The binder covers a surface where a helix meets the neighboring strands of a GIY-YIG nuclease family protein from an Omnitrophica bacterium, and it reaches toward the C-terminal tail.

The target sequence is: MMWYVYLLRCGNGALYTGISIDVATRVQQHQAGKGSSYVRQHGAQDVVYSEPHRTKSEAMKRECEIKGWTRRKKLGLFGTRLVPSA

The starting antibody Fv is: VH: QVQLVQSGAEVKKPGASVKVSCKASGYTSTNYTIHWVRQAPGQGLEWIGKIYTSDGIAHFNQKFEDRATLTVDRSTSTVYMELSSLRSEDTAVYYCAKTKNLALAYWGQGTTVTVSS VL: DIQMTQSPSSLSASVGDRVTITCRTSGNVLKLLAWYQQKPGKAPKLLIYNANTLADAVPSRFSGSGSGTDYTLTISSLQPEDFATYYCQHILVSPRTFGGGTKVEIK

Predicted complex (target, then binder):
């Protein structure tokens, strides 16, 4: 059974880090307001990154690591190109 | 309800550029994601890219990355897709779409772009 | 990039038939998969998201299933208004690739 560490882009542009064995169901919970209080407050907008792990322990360790990163470092996981504001 | 209204049909020559607008209305949030999808005559759907309206960050299908530009004018709730160096193969209907639950739930009416000599 | 292989490319069916369309992905899309219906001259319409969740106002004769790399759209009893082209799309990261489409025609 694979565990996934994922990054969720919230409506305010923030990057939320979570883990799940079923990312689709977890994102649906977030969008229904039944996920974390942070995502409920700011809204779930997009899944921008995911990576598999063979155990929950490995996923939790990686989640903790990523949660400690700056926004810039998190963006480095999936690459982001700035677009001039209009 | 949510509506996406696109600019009208365009006829262009090879080498030119086209800029298609997509105006959003009837929604409760000013922060949303607009995707662009095209469909050549008799062909399937092709994803071009997306833009987050809150900060203007865009992502593209690599096929279009060097020719496509997505921008947003938040004061008018309008997103623009510009495609440069047009070829006859770019003849298609271009759609904008807004996400709900990550999927493309709301679609514009489509903009026909014809590229011919 | 994740490639989407949709089959069949076309099929002929009668009103009342059960229709099954498949979408095979080159990598695991984590059930983040959508199905769309498109009629000639019209924009696509969302039918199903997250592999098996019906979009608003979609008739219950439409259903979706699957996981990993294999996904299915089923129409339990085909109606006259269901003659259209159907597309799958993964909604995991970018690019959001579409399948090649399945045209459902009257027999």

Residues marked HC or LC belong to the antibody's heavy or light chain, and unmarked ones belong to the target. Numbering is sequential along each chain. All structures and outcomes here are computational predictions, and none has been measured experimentally.

The helix presents Val23, Ala24, Val27, Gln28 and Gln31, while the strands supply Tyr4, Arg9 and the stretch from Gln45 to Ser50. Each mutant is compared with its parent, the best design at that point.

## Mutant 1: HC 57 and 102

Changing HC isoleucine 57 to valine and HC leucine 102 to phenylalanine leaves the ranking about the same. In CDR-H2, HC Val57 rests on Leu82 instead of Thr80. In CDR-H3, the ring keeps the leucine's contacts with Val27 and Asp46 and extends to Gln31, Ala44, Gln45 and Val47. The wider footprint brings no clear benefit, and the starting design remains the parent.

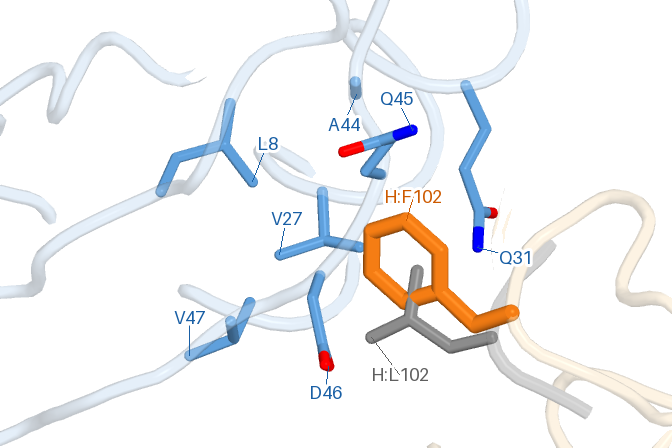
HC leucine 102 to phenylalanine near Val27, Gln31 and Ala44 to Val47, with the old side chain gray, the new one orange and target residues blue. Here and below, any dashes link polar atoms that lie close in one sampled model; the discussion ignores those that don't recur across predictions.

## Mutant 2: LC 49

LC tyrosine 49 to asparagine makes no real difference to the ranking. This framework tyrosine only grazes Gln28, and the shorter asparagine has no lasting contact, so there seems little to lose. The parent stays.

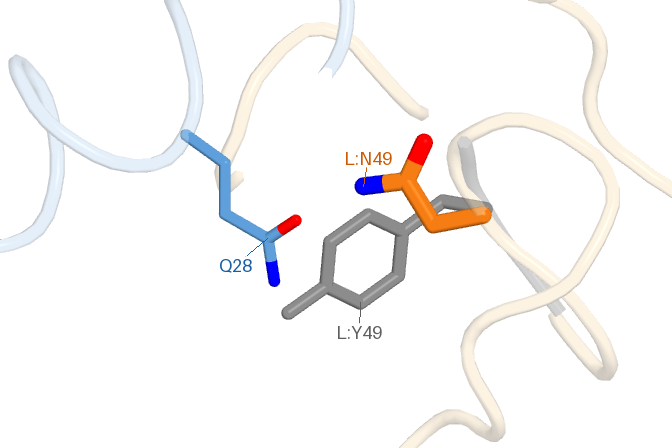
LC tyrosine 49 to asparagine, shown with Gln28.

## Mutant 3: LC 30

LC leucine 30 to glycine ranks worse. The CDR-L1 leucine lies against Tyr4 and Val23, whereas glycine merely brushes the start of the helix. HC Leu102 also loses Val27, although HC Asn31 gains a hydrogen bond to Gln45. Uncovering a nonpolar patch is the likely cost.

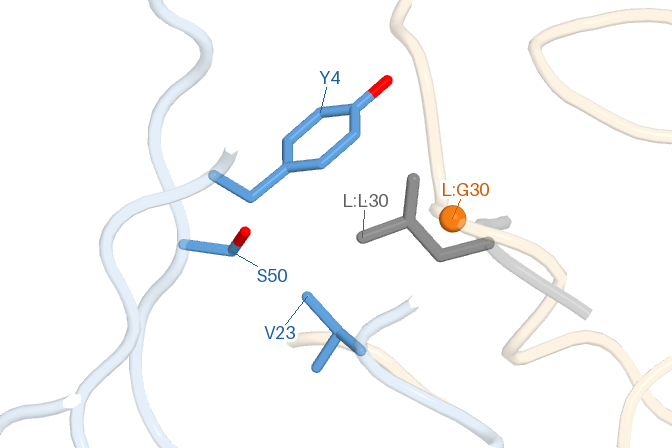
LC leucine 30 to glycine, with Tyr4, Val23 and Ser50.

## Mutant 4: HC 102

With HC leucine 102 to serine, the ranking holds level. Serine gives up the packing on Val27 and Asp46 and forms a hydrogen bond to the Gln45 backbone. Either these effects offset each other or the leucine's packing matters little here. The change is not kept.

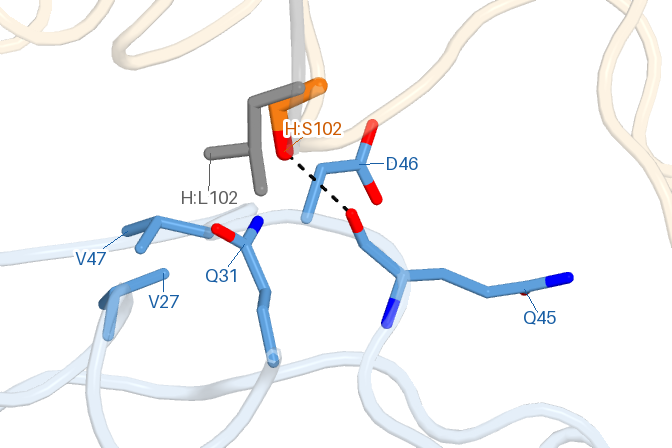
HC leucine 102 to serine, with Val27, Gln31 and Gln45 to Val47.

## Mutant 5: HC 101 and LC 92

HC asparagine 101 to glutamine, together with LC leucine 92 to glutamine, gives a predicted loss. Both original residues touch the target only lightly. Now HC Gln101 in CDR-H3 packs on Gln31, and LC Gln92 in CDR-L3 hydrogen-bonds to Ser50. These added contacts do not explain the loss, and neither change can be singled out.

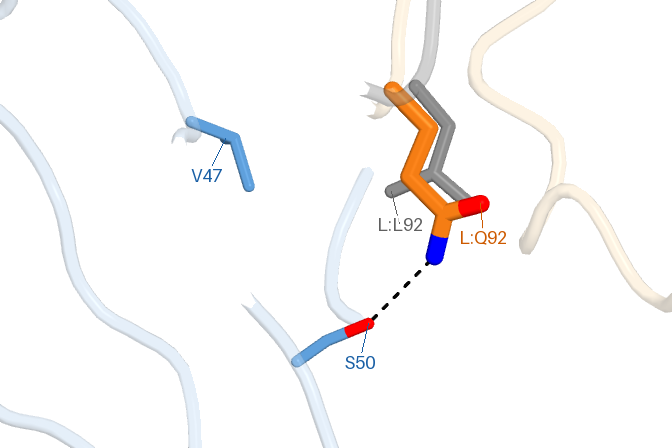
LC leucine 92 to glutamine, beside Val47 and Ser50.

## Mutant 6: LC 32

LC leucine 32 to phenylalanine ranks better. The CDR-L1 leucine packs only on Ala24, but the ring spans Val23, Ala24 and Val47, bridging helix and strand. Covering these small nonpolar side chains probably outweighs the contacts lost elsewhere: HC Phe60 with Arg81, HC Leu102 with Val27, and LC Leu30 with Val23. This mutant becomes the parent.

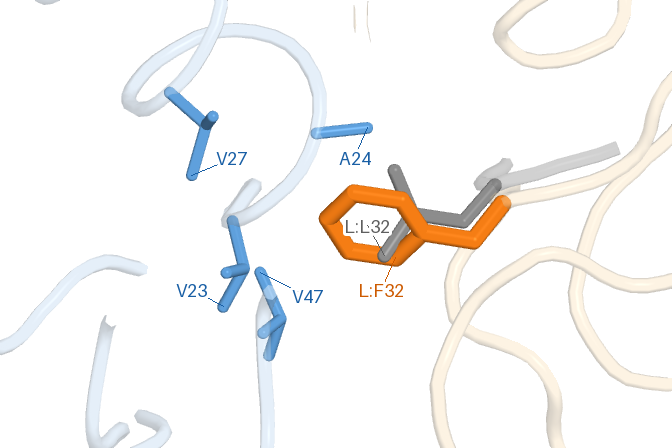
LC leucine 32 to phenylalanine, with Val23, Ala24, Val27 and Val47.

## Mutant 7: HC 57 and LC 92

Pairing HC isoleucine 57 to lysine with LC leucine 92 to tyrosine brings a predicted gain. HC Ile57 sits on Leu82 in this parent, and the lysine finds no stable partner. LC Tyr92 keeps the leucine's packing on Val47 and adds a hydrogen bond to Ser50, while LC Asn50 gains one to Gln28. Tyrosine suits a spot with both nonpolar and polar neighbors, but the credit belongs to the pair. Both changes carry forward.

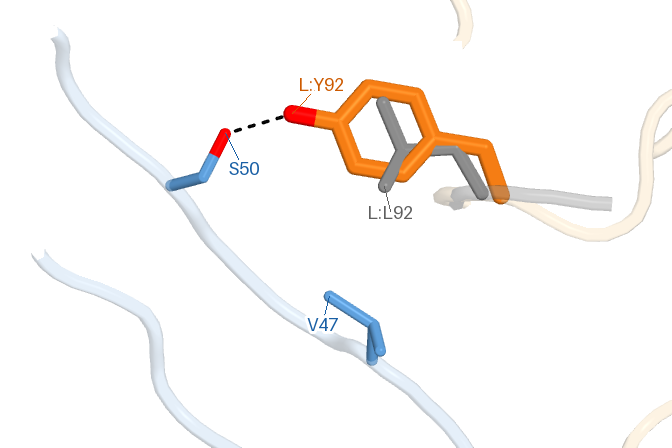
LC leucine 92 to tyrosine, beside Val47 and Ser50.

## Mutant 8: HC 52 and LC 95

The mutant with HC tyrosine 52 to phenylalanine and LC proline 95 to glycine ranks worse. The CDR-H2 ring still lies on Arg9, Gln45 and Asp46, but without a hydroxyl it loses the hydrogen bond to Asp46. Neither residue at LC 95 steadily touches the target, yet glycine may loosen CDR-L3, and LC Tyr92 does slip off Val47. Either change could be responsible.

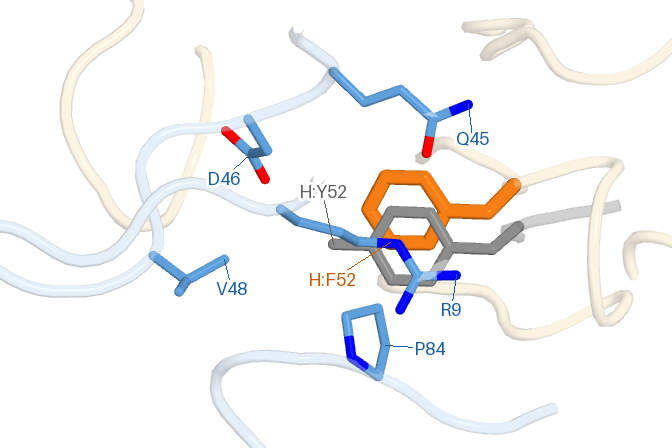
HC tyrosine 52 to phenylalanine, with Arg9, Gln45, Asp46, Val48 and Pro84.

## Mutant 9: HC 50 and 52

Changing HC lysine 50 to histidine and HC tyrosine 52 to tryptophan leads to a large predicted loss. In CDR-H2, the lysine's salt bridge to Asp46 disappears, and the shorter, mostly neutral histidine makes no steady contact. Tryptophan still packs on Arg9 and Asp46 and hydrogen-bonds to the latter, but trades Gln45 for Val48. HC Leu102 also loses Ala44. The missing salt bridge is a plausible cause, though the larger ring may contribute.

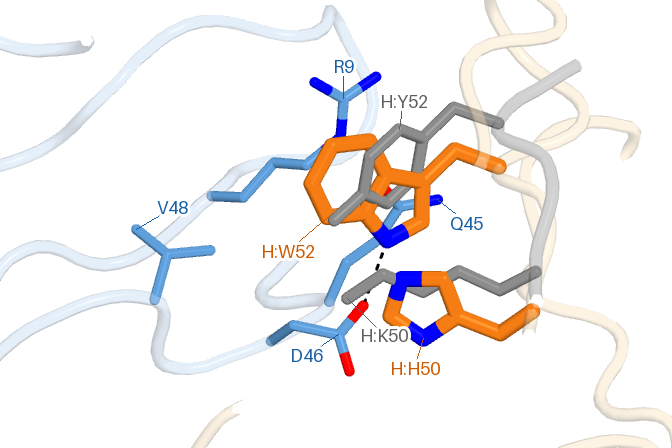
HC tyrosine 52 to tryptophan and HC lysine 50 to histidine, with Arg9, Gln45, Asp46 and Val48.

## Mutant 10: LC 51

LC alanine 51 to threonine ranks better. Neither side chain at this CDR-L2 position has a steady target contact, and the one difference seen elsewhere is that LC Lys31 loses a salt bridge with Asp22. The contacts do not account for the gain, although an indirect effect on loop shape is possible. This is the new parent.

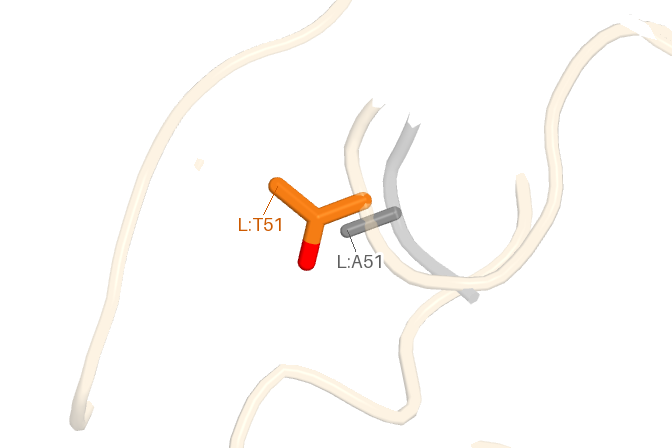
LC alanine 51 to threonine, with no target residue near enough to be drawn.

## Mutant 11: HC 32

HC tyrosine 32 to phenylalanine ranks on a par with the parent. Either ring at this CDR-H1 position only skims Gln45, so the hydroxyl appears dispensable. The parent keeps its tyrosine.

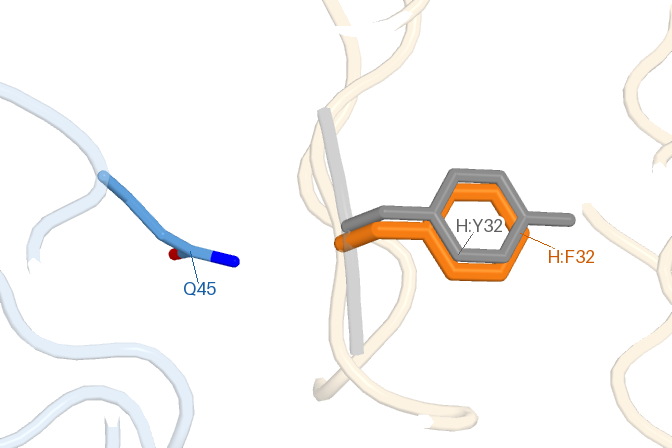
HC tyrosine 32 to phenylalanine, near Gln45.

## Mutant 12: HC 102

HC leucine 102 to histidine ranks far worse. Histidine keeps the leucine's packing on Gln45 and Asp46, adds Val27, and hydrogen-bonds to Gln31 and the backbone of Gln45 and Val47. HC Asn101 also settles on Gln31, while LC Tyr92 loses Val47.

The contacts offer no clear explanation. Phenylalanine and serine are tolerated here in the starting design, so neither size nor polarity alone accounts for it. Burying an imidazole may be costly, or the current parent may be less accommodating.

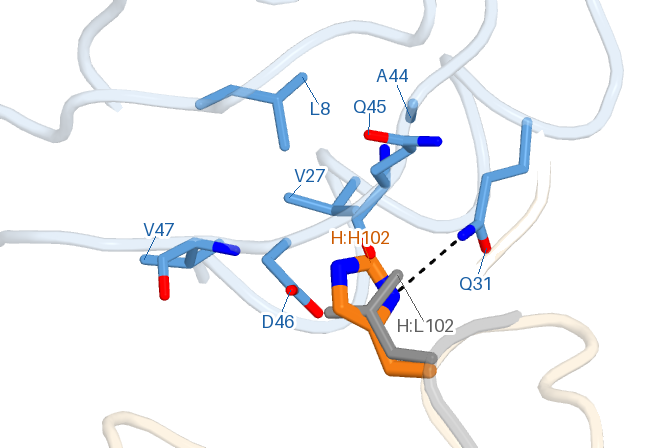
HC leucine 102 to histidine, among Val27, Gln31 and Ala44 to Val47.

## Mutant 13: HC 55

For HC aspartate 55 to leucine, the result is a predicted loss. The CDR-H2 aspartate forms a salt bridge with Arg9, while leucine only grazes Asn12 and Gly13. HC Ser54 loses its hydrogen bond to Arg9 as well. A new bond from HC Thr33 to Gln45 apparently cannot make up for taking away these partners of the arginine.

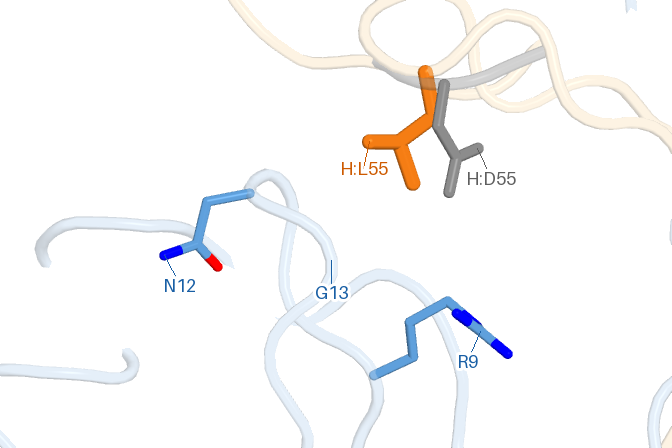
HC aspartate 55 to leucine, with Arg9, Asn12 and Gly13.

## Mutant 14: HC 32 and 54

HC tyrosine 32 to isoleucine with HC serine 54 to arginine yields neither a predicted gain nor a loss. HC 32 remains barely in touch with Gln45. In CDR-H2, the serine's hydrogen bond to Arg9 gives way to an arginine that packs on Asn12 and bonds to its backbone. The HC Asn31 backbone also bonds to Gln45. This looks like an even exchange, and the parent stays.

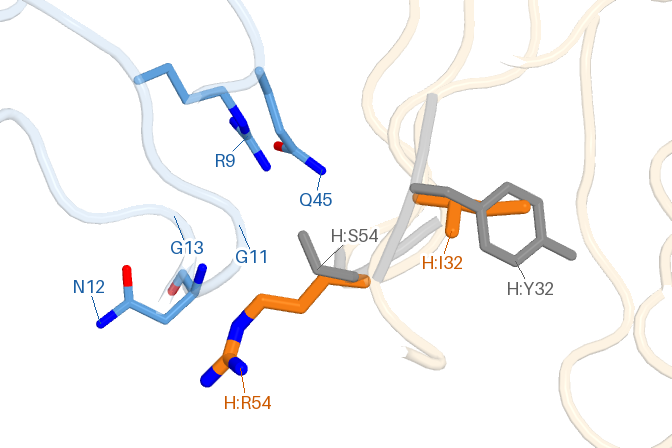
HC serine 54 to arginine and HC tyrosine 32 to isoleucine, with Arg9, Gly11 to Gly13 and Gln45.

## Mutant 15: LC 92

LC tyrosine 92 to glycine ranks worse. The hydrogen bond to Ser50 is gone, and packing on Val47 shrinks to a light touch. HC Leu102 loses Gln45, which picks up a bond from HC Thr33. Made alone, this change supports a real role for the tyrosine, though it cannot separate the ring, the hydroxyl and glycine's added flexibility.

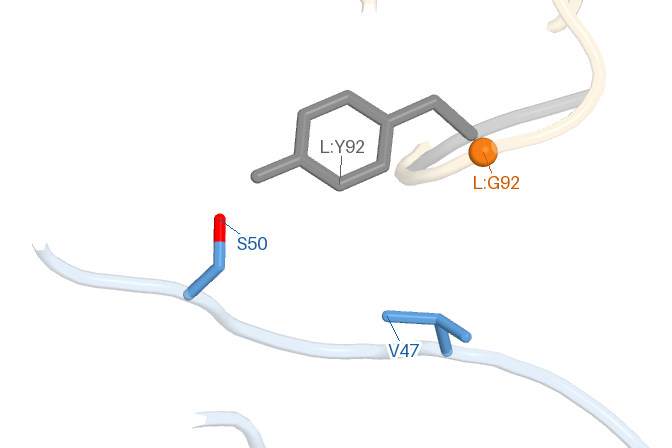
LC tyrosine 92 to glycine, beside Val47 and Ser50.

## Mutant 16: HC 58

HC alanine 58 to serine leaves the ranking essentially unmoved. The CDR-H2 alanine only brushes Arg81, Leu82 and Val83 in the tail, and serine holds no contact. HC Asn101 gains packing on Gln31 and LC Thr53 a hydrogen bond to Gln28, to no net benefit. The change is not kept.

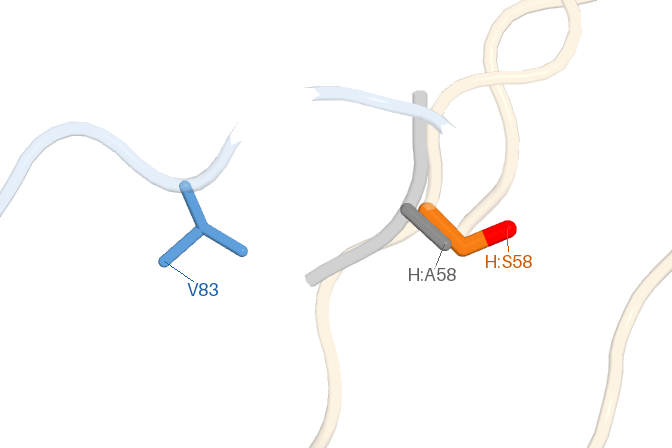
HC alanine 58 to serine, near Val83.

## Mutant 17: LC 32

LC phenylalanine 32 to arginine produces a large predicted loss. The phenylalanine covers Val23, Ala24 and Val47, but with arginine the complex cannot be modeled reliably, so its contacts are unknown. A charged group would presumably be poorly accommodated on this nonpolar patch, which accepts leucine and favors phenylalanine.

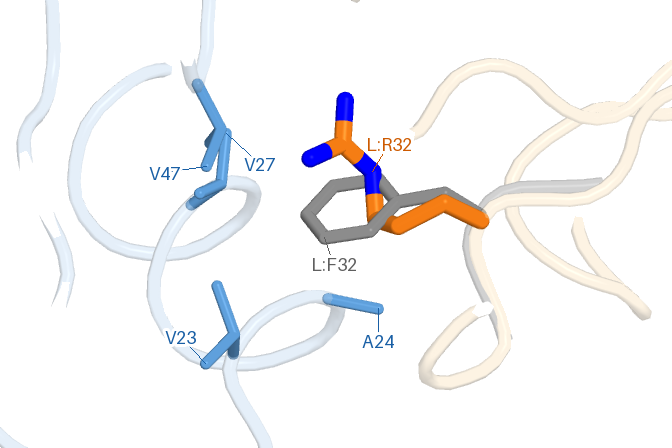
LC phenylalanine 32 to arginine, with Val23, Ala24, Val27 and Val47.

## Mutant 18: LC 30

With LC leucine 30 to glutamate, the design ranks far worse. Glutamate still packs on Tyr4 and adds a hydrogen bond to it. Elsewhere, LC Lys31 regains Asp22, LC Tyr92 packs on Ser50 and HC Asn101 on Gln31, while HC Asn31 loses Gly11 and HC Leu102 loses Gln45. The contacts alone do not explain so large a drop. Since glycine also ranks worse, the position probably needs nonpolar bulk, and partly burying a charge may add a further penalty.

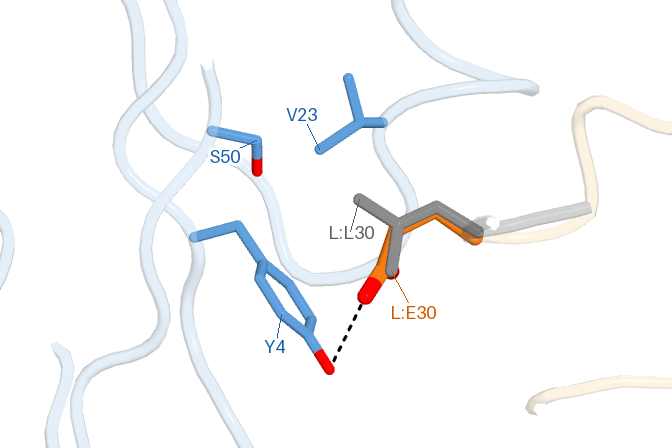
LC leucine 30 to glutamate, with Tyr4, Val23 and Ser50.

## The final design and the target's preferences

The best design is mutant 10, which carries LC leucine 32 to phenylalanine, HC isoleucine 57 to lysine, LC leucine 92 to tyrosine and LC alanine 51 to threonine. It ranks far better than the start, and its interface is predicted with confidence.

Its sequence is: VH: QVQLVQSGAEVKKPGASVKVSCKASGYTSTNYTIHWVRQAPGQGLEWIGKIYTSDGKAHFNQKFEDRATLTVDRSTSTVYMELSSLRSEDTAVYYCAKTKNLALAYWGQGTTVTVSS VL: DIQMTQSPSSLSASVGDRVTITCRTSGNVLKFLAWYQQKPGKAPKLLIYNTNTLADAVPSRFSGSGSGTDYTLTISSLQPEDFATYYCQHIYVSPRTFGGGTKVEIK

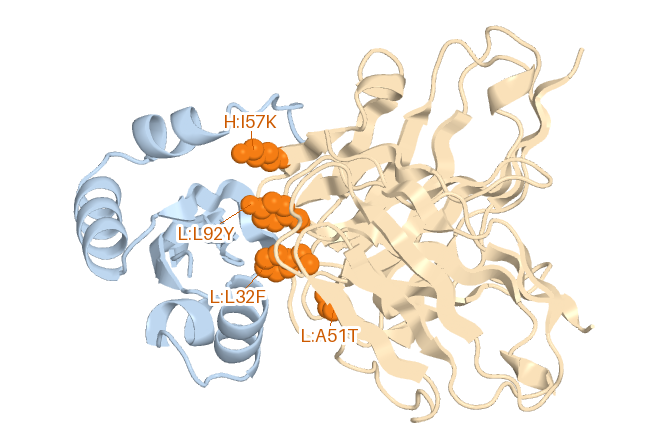
The whole final complex, with the target pale blue, the binder pale orange and the side chains that differ from the start as orange spheres.

On the light chain, the predictions favor nonpolar cover: an aromatic ring at LC 32 over Val23, Ala24 and Val47, a leucine at LC 30 against Tyr4, and a tyrosine at LC 92 that lies on Val47 and bonds to Ser50. Threonine at LC 51 is favored too, for reasons the contacts do not reveal.

Around Arg9 and Asp46, they favor complementary charges and hydrogen bonds. HC Asp55 pairs with Arg9, while HC Lys50 and HC Tyr52 engage Asp46, although those two are changed only in pairs. LC Arg96 also forms a salt bridge with Asp46 but is never varied. HC 32, HC 54, HC 58 and LC 49 tolerate the changes tried.

The models argue against arginine at LC 32, glutamate at LC 30, glycine at LC 30 or LC 92, histidine at HC 102, and removing the charged partners of Arg9 or, less certainly, Asp46. Extra hydrogen bonds alone do not predict a better design. What this target appears to want is a well-covered nonpolar patch between helix and strand, with its nearby charges paired.